Editing an antibody Fv against a bacterial Cro/C1-type helix-turn-helix protein

The binder covers a patch of helices and connecting loops on a bacterial Cro/C1-type HTH DNA-binding domain-containing protein. It is an antibody Fv, with its heavy chain (HC) and light chain (LC) each numbered sequentially. All structures and binding outcomes here come from a prediction model, not from measurement.

Target: MTDVVALRKCIEDSGMTMVFISNKTGMLRETLYNRLSDKKSDFKASEIIKLSDVLGLSNKERDAIFFANESELNSRTEDEAKEVV

Starting design: VH: QVQLPESGPRLVKPSETLSLTCSVSGESISDGVEEWTWIRQHPGKGLEWIGNINYFGNPDYSPSLKTRLTISIDTSKNQFYLRLNSATAADTAVYYCARDDQIIDDDDSDGGVILVWGQGTTVTVSS VL: DIVMTQSPLSLPVTPGEPASISCRSSQSLLANNGNNFFDWYLQKPGQSPQLLIYLGSRRFSGVPDRFSGSGSGTYFTLKISRVEAEDVGVYYCMQGVFNPLTFGQGTKVEIK

This is the structural model for those sequences.
């Protein structure tokens, strides 16, 4: 499962615009936003590779973000939902 | 068609909060993934991006203003807002709200542009 | 922040003659797919800015053919093949790669 809270933070920390990430990954900006809004997001393998390359993720960072365990993910995504509201 | 009128107090005293509203007409804020943007223009100067807020309510702020800045959205009122705390004379400017659009060309290229602009409102920060 | 530097800052013109404005970015705006995340805007007197050129060279719908954008990477040019009276105003370049989005200082085009 994807840790969308951690992924949004990586994107924010990069300083890149969503339109630039969209262009570099080949994912439409709408697709990116839909993936990032889904607490149980299901990224394709090709999307994970391209996002990891654009964001400069190590293998450990990639695995922590895109293959998070359910217990850790539920705790983090609930905290993010409270902050966004 | 789409219009973005800005509203709010035109005179703000130093140290007070500058608050503006952008009222979106001609479309629903919740219909797409556009980003809703604030830009300002100091007297006799160029354009400065302040920040935006996306469909999910997540803002992104200019680093120079981030500690004082709040951008928020109310989809039920079809409005988005700017709050700039601890105003100073340096915050005197024309403030624009705008829509940041995605353009997809025939070759499937993805272009992001600031396509729709409000008419602008002058805010003066003075004693 | 990416610094955008325009030249000239003031451009007096005679109607019917060509005009050219340049913009240099402190970093490359070129993506791997060949697109440049670079726009030109025009702010006519008393009006809000309006889009002219996006992705470095693409004219937005309704923009007259006399406007053309060129350049890549760190150096971009807007050309007006024959200036008309309605073309007066301040022209701004903008980069779209990194937040904060940044504009050039503006080039004021006016009838001399």
């Amino acid at each position: 499962m994807t840790d969308v809270v951690a992924l949004r933070k990586c994107i924010e920390d990069s300083g890149m615009t969503m339109v630039f990430i969209s262009n570099k990954t080949g994912m439409l900006r709408e697709t990116l936003y839909n993936r990032l809004s889904d607490k149980k997001s299901d990224f394709k393998a090709s999307e994970i590779i391209k996002l990891s390359d654009v964001l400069g993720l190590s293998n450990k960072e990639r695995d922590a973000i895109f293959f998070a365990n359910e217990s850790e993910l539920n705790s983090r995504t609930e905290d993010e939902a409270k902050e966004v509201v | 068609q789409v219009q973005l009128p800005e509203s709010g107090p035109r005179l703000v005293k130093p140290s007070e909060t500058l608050s503006l509203t952008c009222s979106v007409s001609g479309e629903s804020i919740s219909d797409g993934v556009e980003e809703w943007t604030w830009i300002r223009q100091h007297p006799g100067k160029g354009l400065e991006w302040i920040g935006n807020i996306n469909y999910f309510g997540n803002p992104d702020y200019s680093p120079s203003l981030k500690t004082r800045l709040t951008i928020s959205i109310d989809t039920s009122k079809n409005q988005f807002y700017l709050r700039l705390n601890s105003a100073t004379a340096a915050d005197t400017a024309v403030y624009y709200c705008a829509r940041d659009d995605q353009i997809i060309d025939d070759d499937d290229s993805d272009g992001g542009v600031i396509l729709v602009w409000g008419q602008g409102t002058t805010v003066t920060v003075s004693s | 922040d990416i610094v955008m530097t325009q030249s000239p800052l003031s451009l007096p013109v005679t109607p019917g003659e060509p005009a050219s404005i340049s913009c240099r970015s402190s970093q490359s705006l070129l993506a791997n797919n060949g697109n440049n995340f670079f726009d030109w805007y025009l702010q006519k007197p008393g009006q809000s800015p309006q889009l002219l050129i996006y992705l470095g060279s693409r004219r937005f719908s309704g923009v007259p053919d006399r406007f053309s954008g060129s350049g890549s990477g760190t150096y971009f040019t807007l050309k007006i093949s024959r200036v008309e009276a309605e073309d007066v105003g301040v022209y701004y370049c903008m980069q779209g790669v990194f937040n904060p989005l940044t504009f050039g200082q503006g080039t004021k085009v006016e009838i001399k």

At the start, the LC lies along target G15 to K24, making backbone hydrogen bonds to G15 and T17 and packing around V19 and F20. The HC meets target S22, R29, E30, Y33 and S37. Each round edits the template, meaning the best design so far, and is compared with it.

In round 1, where HC G111->P and LC L101->I are made, predicted affinity slips. HC G111 has no steady contact, and LC L101 only grazes target T17. The variant cannot be placed with confidence, so there are no new contacts to read. Proline may restrict a backbone that needs flexibility, but either edit could be responsible.

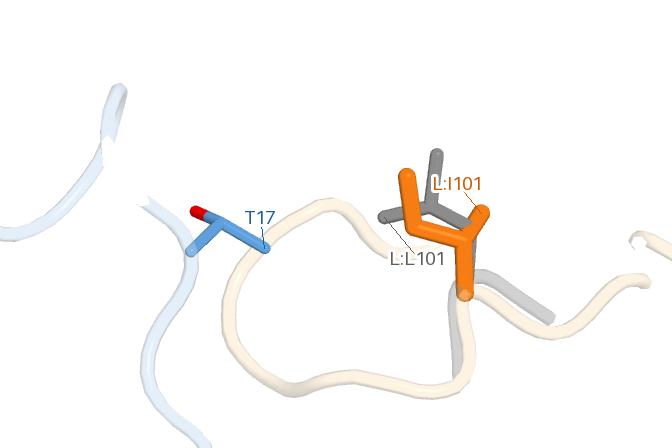
LC L101->I beside target T17, with the old side chain gray, the new one orange and target residues blue. Dashes in these pictures mark polar contacts in a single prediction; the text goes by what most predictions agree on, which may be fewer bonds.

For HC D110->E with LC A31->V, in round 2, the model expects binding to rise. The longer acid keeps the hydrogen bond to target S22. LC A31 only brushes target F20, N23 and K24, whereas valine packs against F20 and N23. Better filling of that space is a plausible cause, though neither edit is tried alone. Both enter the template.

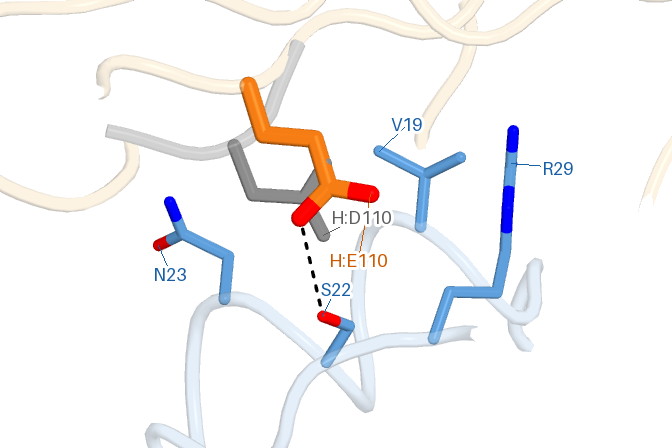
HC D110->E with target V19, S22, N23 and R29.

Round 3 combines LC V31->Y and LC V97->N, and should come out far behind the template in predicted binding. Tyrosine still meets target F20 and N23, while asparagine preserves the backbone bonds to T17 and the packing on F20. These contacts do not explain the drop. A bulky ring or a polar amide may sit poorly beside F20.

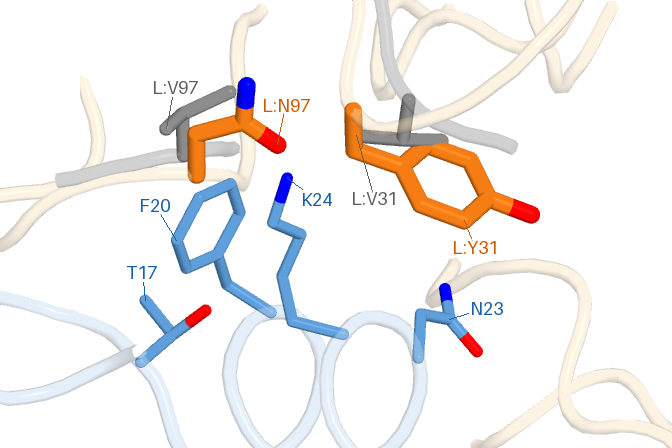
LC V31->Y and LC V97->N with target T17, F20, N23 and K24.

Taken alone, the LC F37->Y variant of round 4 is predicted to bind far less tightly than the template. The phenylalanine rests against target V19, F20 and N23, and with tyrosine the model finds no reliable arrangement. The edit adds only a hydroxyl, which suggests that this largely hydrophobic spot lacks either room or a polar partner for it.

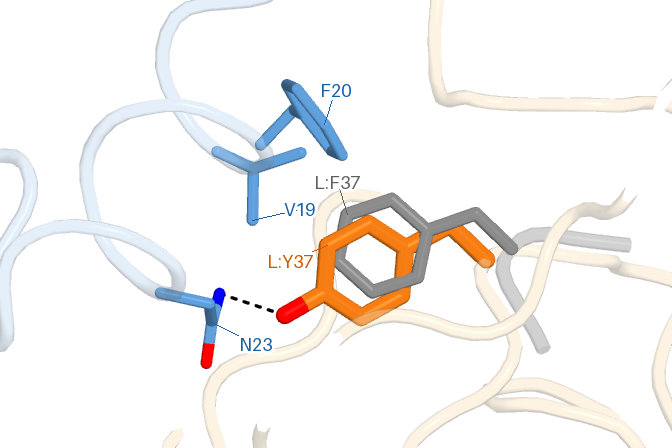
LC F37->Y with target V19, F20 and N23.

HC Q102->E, in round 5, is a predicted gain for binding. Glutamine simply lies against target R29. Glutamate also packs against V19 and hydrogen-bonds to S22 and the R29 backbone, probably because a carboxylate is a strong acceptor and suits the nearby positive charge. HC E110 gives up its bond to target S22, while HC S109 gains contact with S22 and N23. The edit is kept.

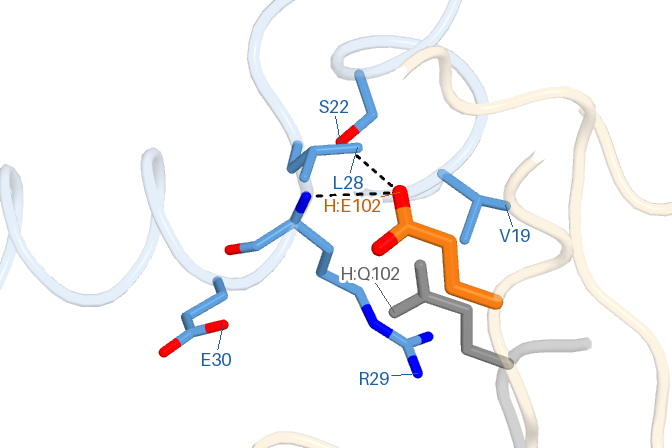
HC Q102->E with target V19, S22, L28, R29 and E30.

In round 6, modelled binding by the LC V97->A variant resembles that of the template. Alanine keeps the bonds to target T17, which use the binder's backbone, and still touches F20. The full valine side chain therefore seems dispensable. Other contacts shift without a clear net effect, and the template retains valine.

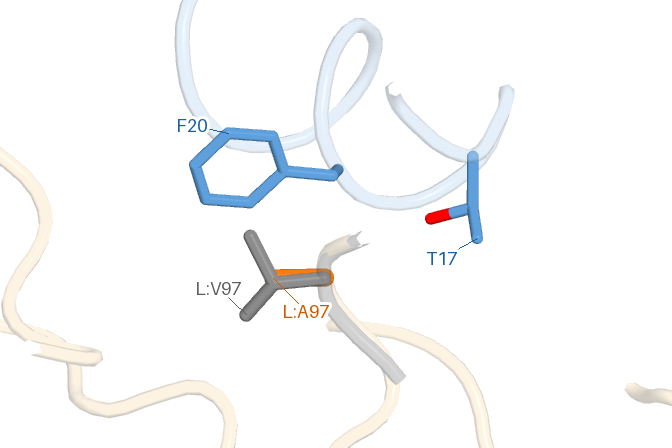
LC V97->A with target T17 and F20.

Where HC F56->T and HC E102->P are made, in round 7, expected affinity falls. Threonine still reaches target Y33 and S37. Proline stays against target R29 but loses the V19 packing and the bonds to S22 and the R29 backbone, and neighbouring HC D100, I104 and S109 also shed contacts. This points toward the proline, although the pair is not separated.

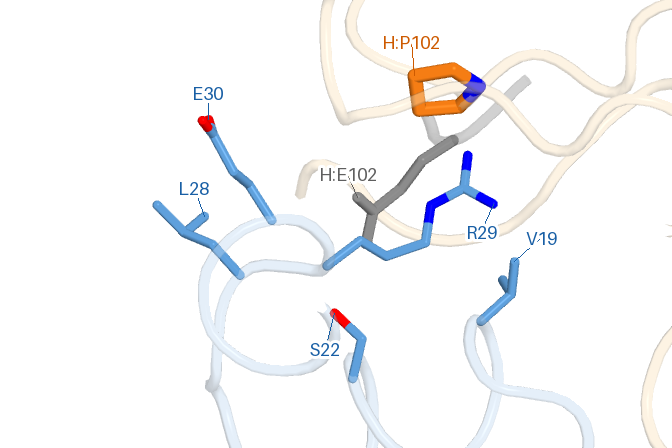
HC E102->P with target V19, S22, L28, R29 and E30.

For round 8's LC G96->R, the model expects binding to fall sharply. The backbone bond to target T17 survives, but the long side chain gains no contact of its own. HC E102 loses its hold on target V19 and the R29 backbone, while HC D100 trades a backbone bond to R29 for a salt bridge. Arginine may be crowding the adjacent HC loop.

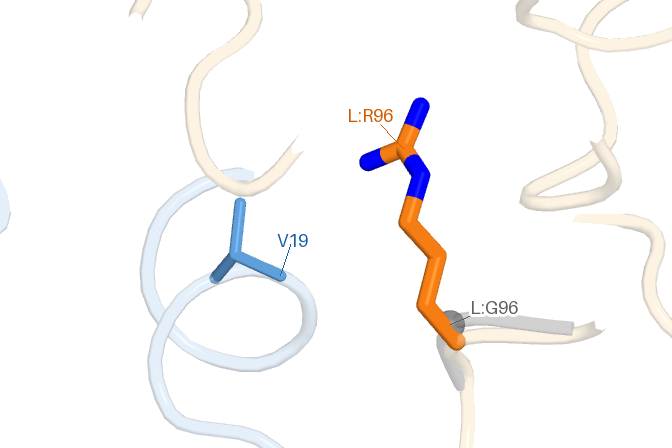
LC G96->R beside target V19.

Round 9 tests LC F98->W, which should come out about level with the template in predicted binding. Either ring lies against the target loop at G15 and M16, so the larger one appears to fit without finding more to grip. LC N32 picks up contacts with target N23, to no evident benefit. Phenylalanine stays.

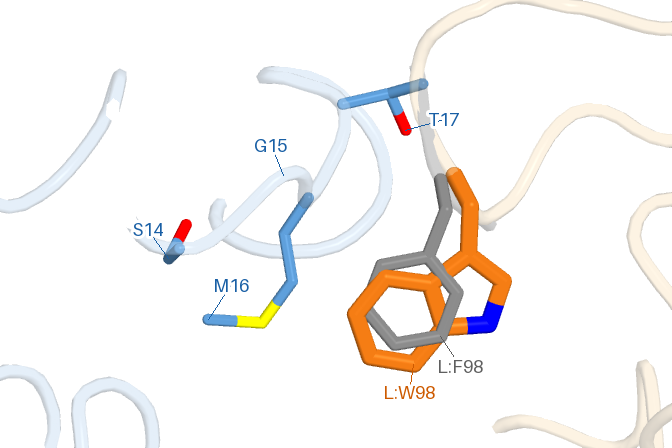
LC F98->W with target S14, G15, M16 and T17.

With HC N58->Y and HC P59->A, the round 10 variant may well bind more tightly than the template, according to the model. The asparagine hardly reaches target R8, whereas tyrosine packs against R8 and Y33 and hydrogen-bonds to the R8 backbone. HC F56 also gains target L36, and HC D100 forms a salt bridge with target R29. Neither residue at HC 59 makes steady contact, but removing proline could help the loop settle, so the credit stays with the pair. Both edits are carried forward.

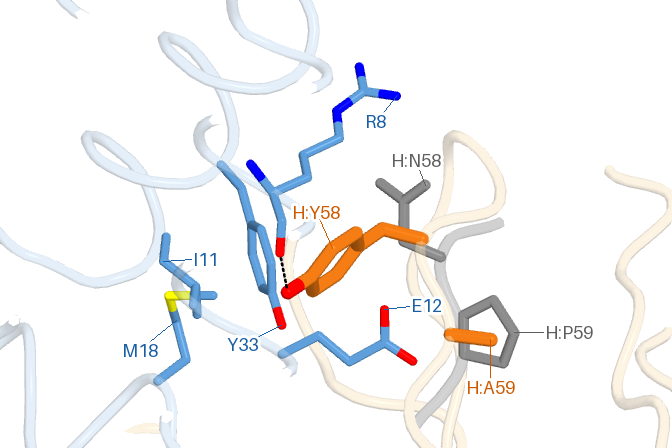
HC N58->Y and HC P59->A with target R8, I11, E12, M18 and Y33.

In round 11, HC F56->N with LC N32->V is predicted to be roughly binding-neutral. The phenylalanine spans target R8, Y33, L36 and S37, while asparagine meets only S37. Valine remains against target N23 and keeps its own backbone bond there, but loses the side-chain bonds to N23 and K24. HC Y58 now reaches target L36, which may partly compensate. The template is unchanged.

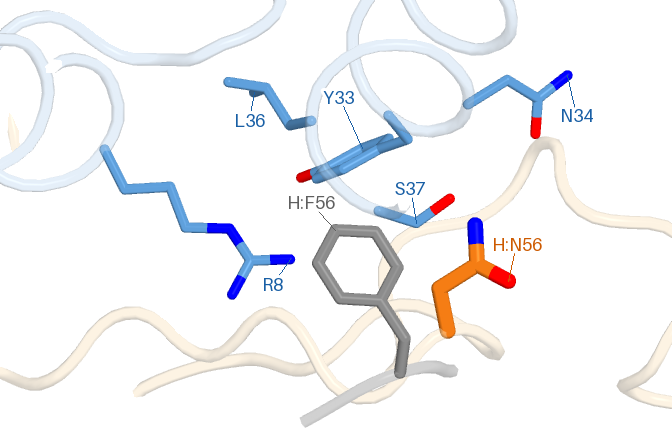
HC F56->N with target R8, Y33, N34, L36 and S37.

Modelled binding by round 12's HC S109->V variant trails that of the template. Valine packs more widely, across target S22, N23 and L28, and retains the backbone bond to N23. However, it has no hydroxyl to bond with S22, and the salt bridge from HC D100 to target R29 also disappears. A small polar group seems worth more here than extra hydrophobic surface.

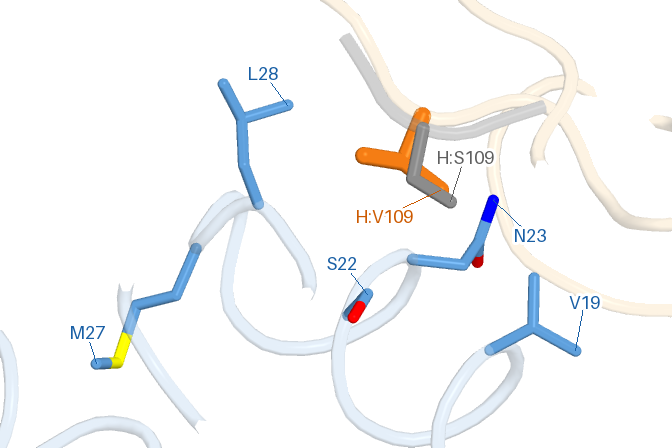
HC S109->V with target V19, S22, N23, M27 and L28.

Where round 13 makes HC I104->M and HC G111->L, computed affinity slips. Isoleucine packs against target L28, which the more flexible methionine only skims. Leucine does not keep even glycine's faint contact with target V19. Further off, HC E35 loses its salt bridge to target R29. Weaker packing or a reshaped loop could each account for the result.

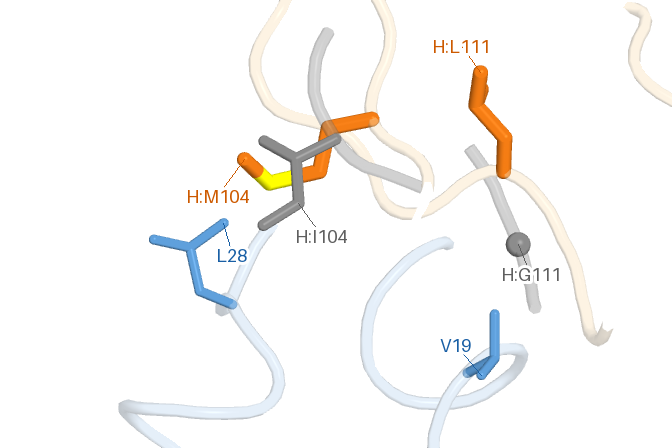
HC I104->M and HC G111->L with target V19 and L28.

For HC G112->Y, in round 14, the model expects a steep fall in binding. Glycine is just within reach of target V19, and tyrosine packs against both T17 and V19. Despite this, HC E35 loses packing on target R29 and Y33, and HC Y55 loses its bond to target N34. The ring probably makes room for itself by disturbing the wider fit.

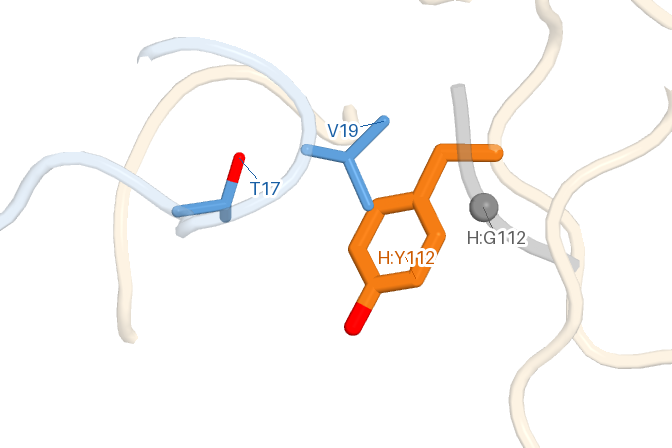
HC G112->Y with target T17 and V19.

If HC E102->Q is tested, as in round 15, its predicted binding should come out behind the template's. Restoring glutamine leaves only the packing on target R29, without the V19 contact or the bonds to S22 and the R29 backbone. Because the two side chains are nearly the same size, this result and round 5 suggest that the charged carboxylate is what matters.

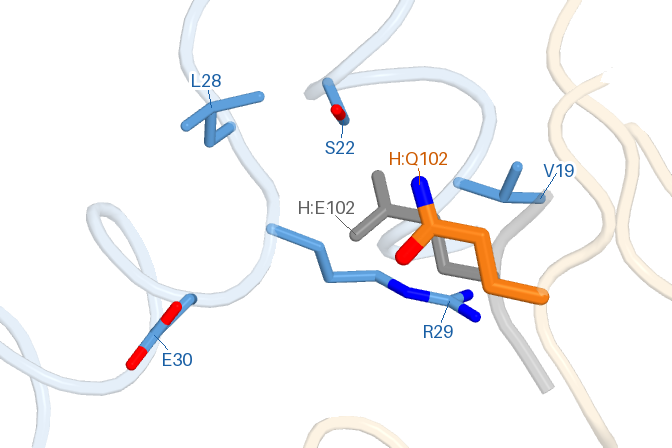
HC E102->Q with target V19, S22, L28, R29 and E30.

Round 16's variant, HC Y55->F with HC G111->M, is expected to bind far less tightly than the template. Without the tyrosine hydroxyl, the bond to target N34 goes and the ring has no steady contact. Methionine, like glycine, only grazes target V19, and HC D100 loses both its backbone bond and its salt bridge to target R29. Either edit may contribute.

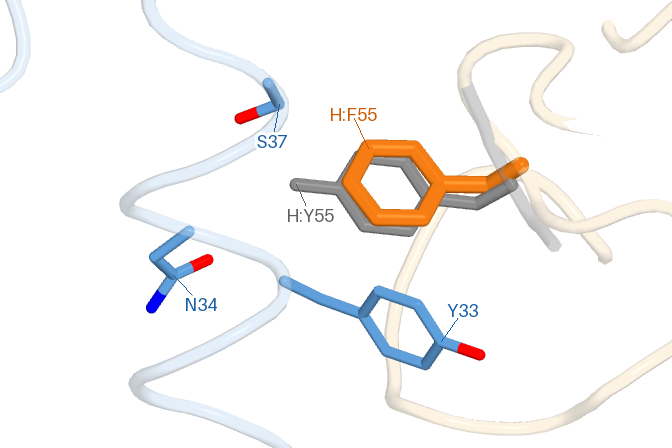
HC Y55->F with target Y33, N34 and S37.

The best design overall is the round 10 template, carrying HC N58->Y, P59->A, Q102->E and D110->E together with LC A31->V. Its interface is modelled with confidence, and it is predicted to bind far better than the start.

Final design: VH: QVQLPESGPRLVKPSETLSLTCSVSGESISDGVEEWTWIRQHPGKGLEWIGNINYFGYADYSPSLKTRLTISIDTSKNQFYLRLNSATAADTAVYYCARDDEIIDDDDSEGGVILVWGQGTTVTVSS VL: DIVMTQSPLSLPVTPGEPASISCRSSQSLLVNNGNNFFDWYLQKPGQSPQLLIYLGSRRFSGVPDRFSGSGSGTYFTLKISRVEAEDVGVYYCMQGVFNPLTFGQGTKVEIK

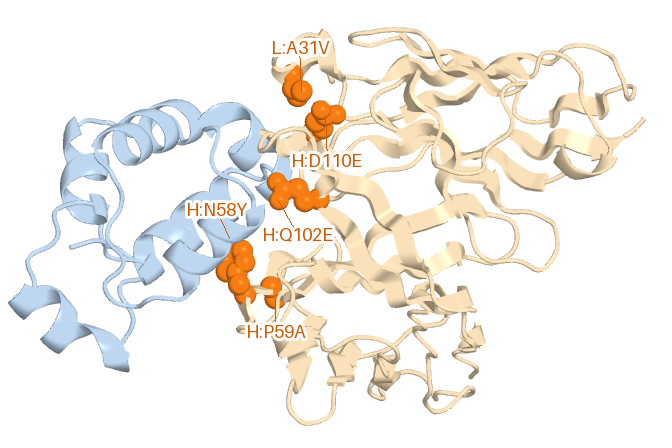
The final complex, with the target pale blue, the binder pale orange and side chains that differ from the start as orange spheres.

Against this target, the predictions favor acidic side chains around target R29. HC E35 and D100 form salt bridges to it, and glutamate at HC 102, the best-supported single edit, links its backbone to target S22. Beside these, they favor serine at HC 109 for S22 and, less certainly, isoleucine at HC 104 for target L28. Around target R8, Y33 and N34 they lean toward tyrosines at HC 55 and 58, although both are judged only in paired edits.

On the LC, the favored arrangement is phenylalanine at 37 and a compact hydrophobic residue at 31 against target F20, with the backbone of 96, 97 and 99 bonded to target T17 and G15. There is some latitude at LC 97 and 98, and apparently at LC 32 and HC 56. The predictions argue against a hydroxyl on the LC 37 ring and against large side chains replacing glycine at LC 96 or HC 112. HC G111 is also safest left alone, since every variant replacing it is predicted to bind less well, though always alongside another edit.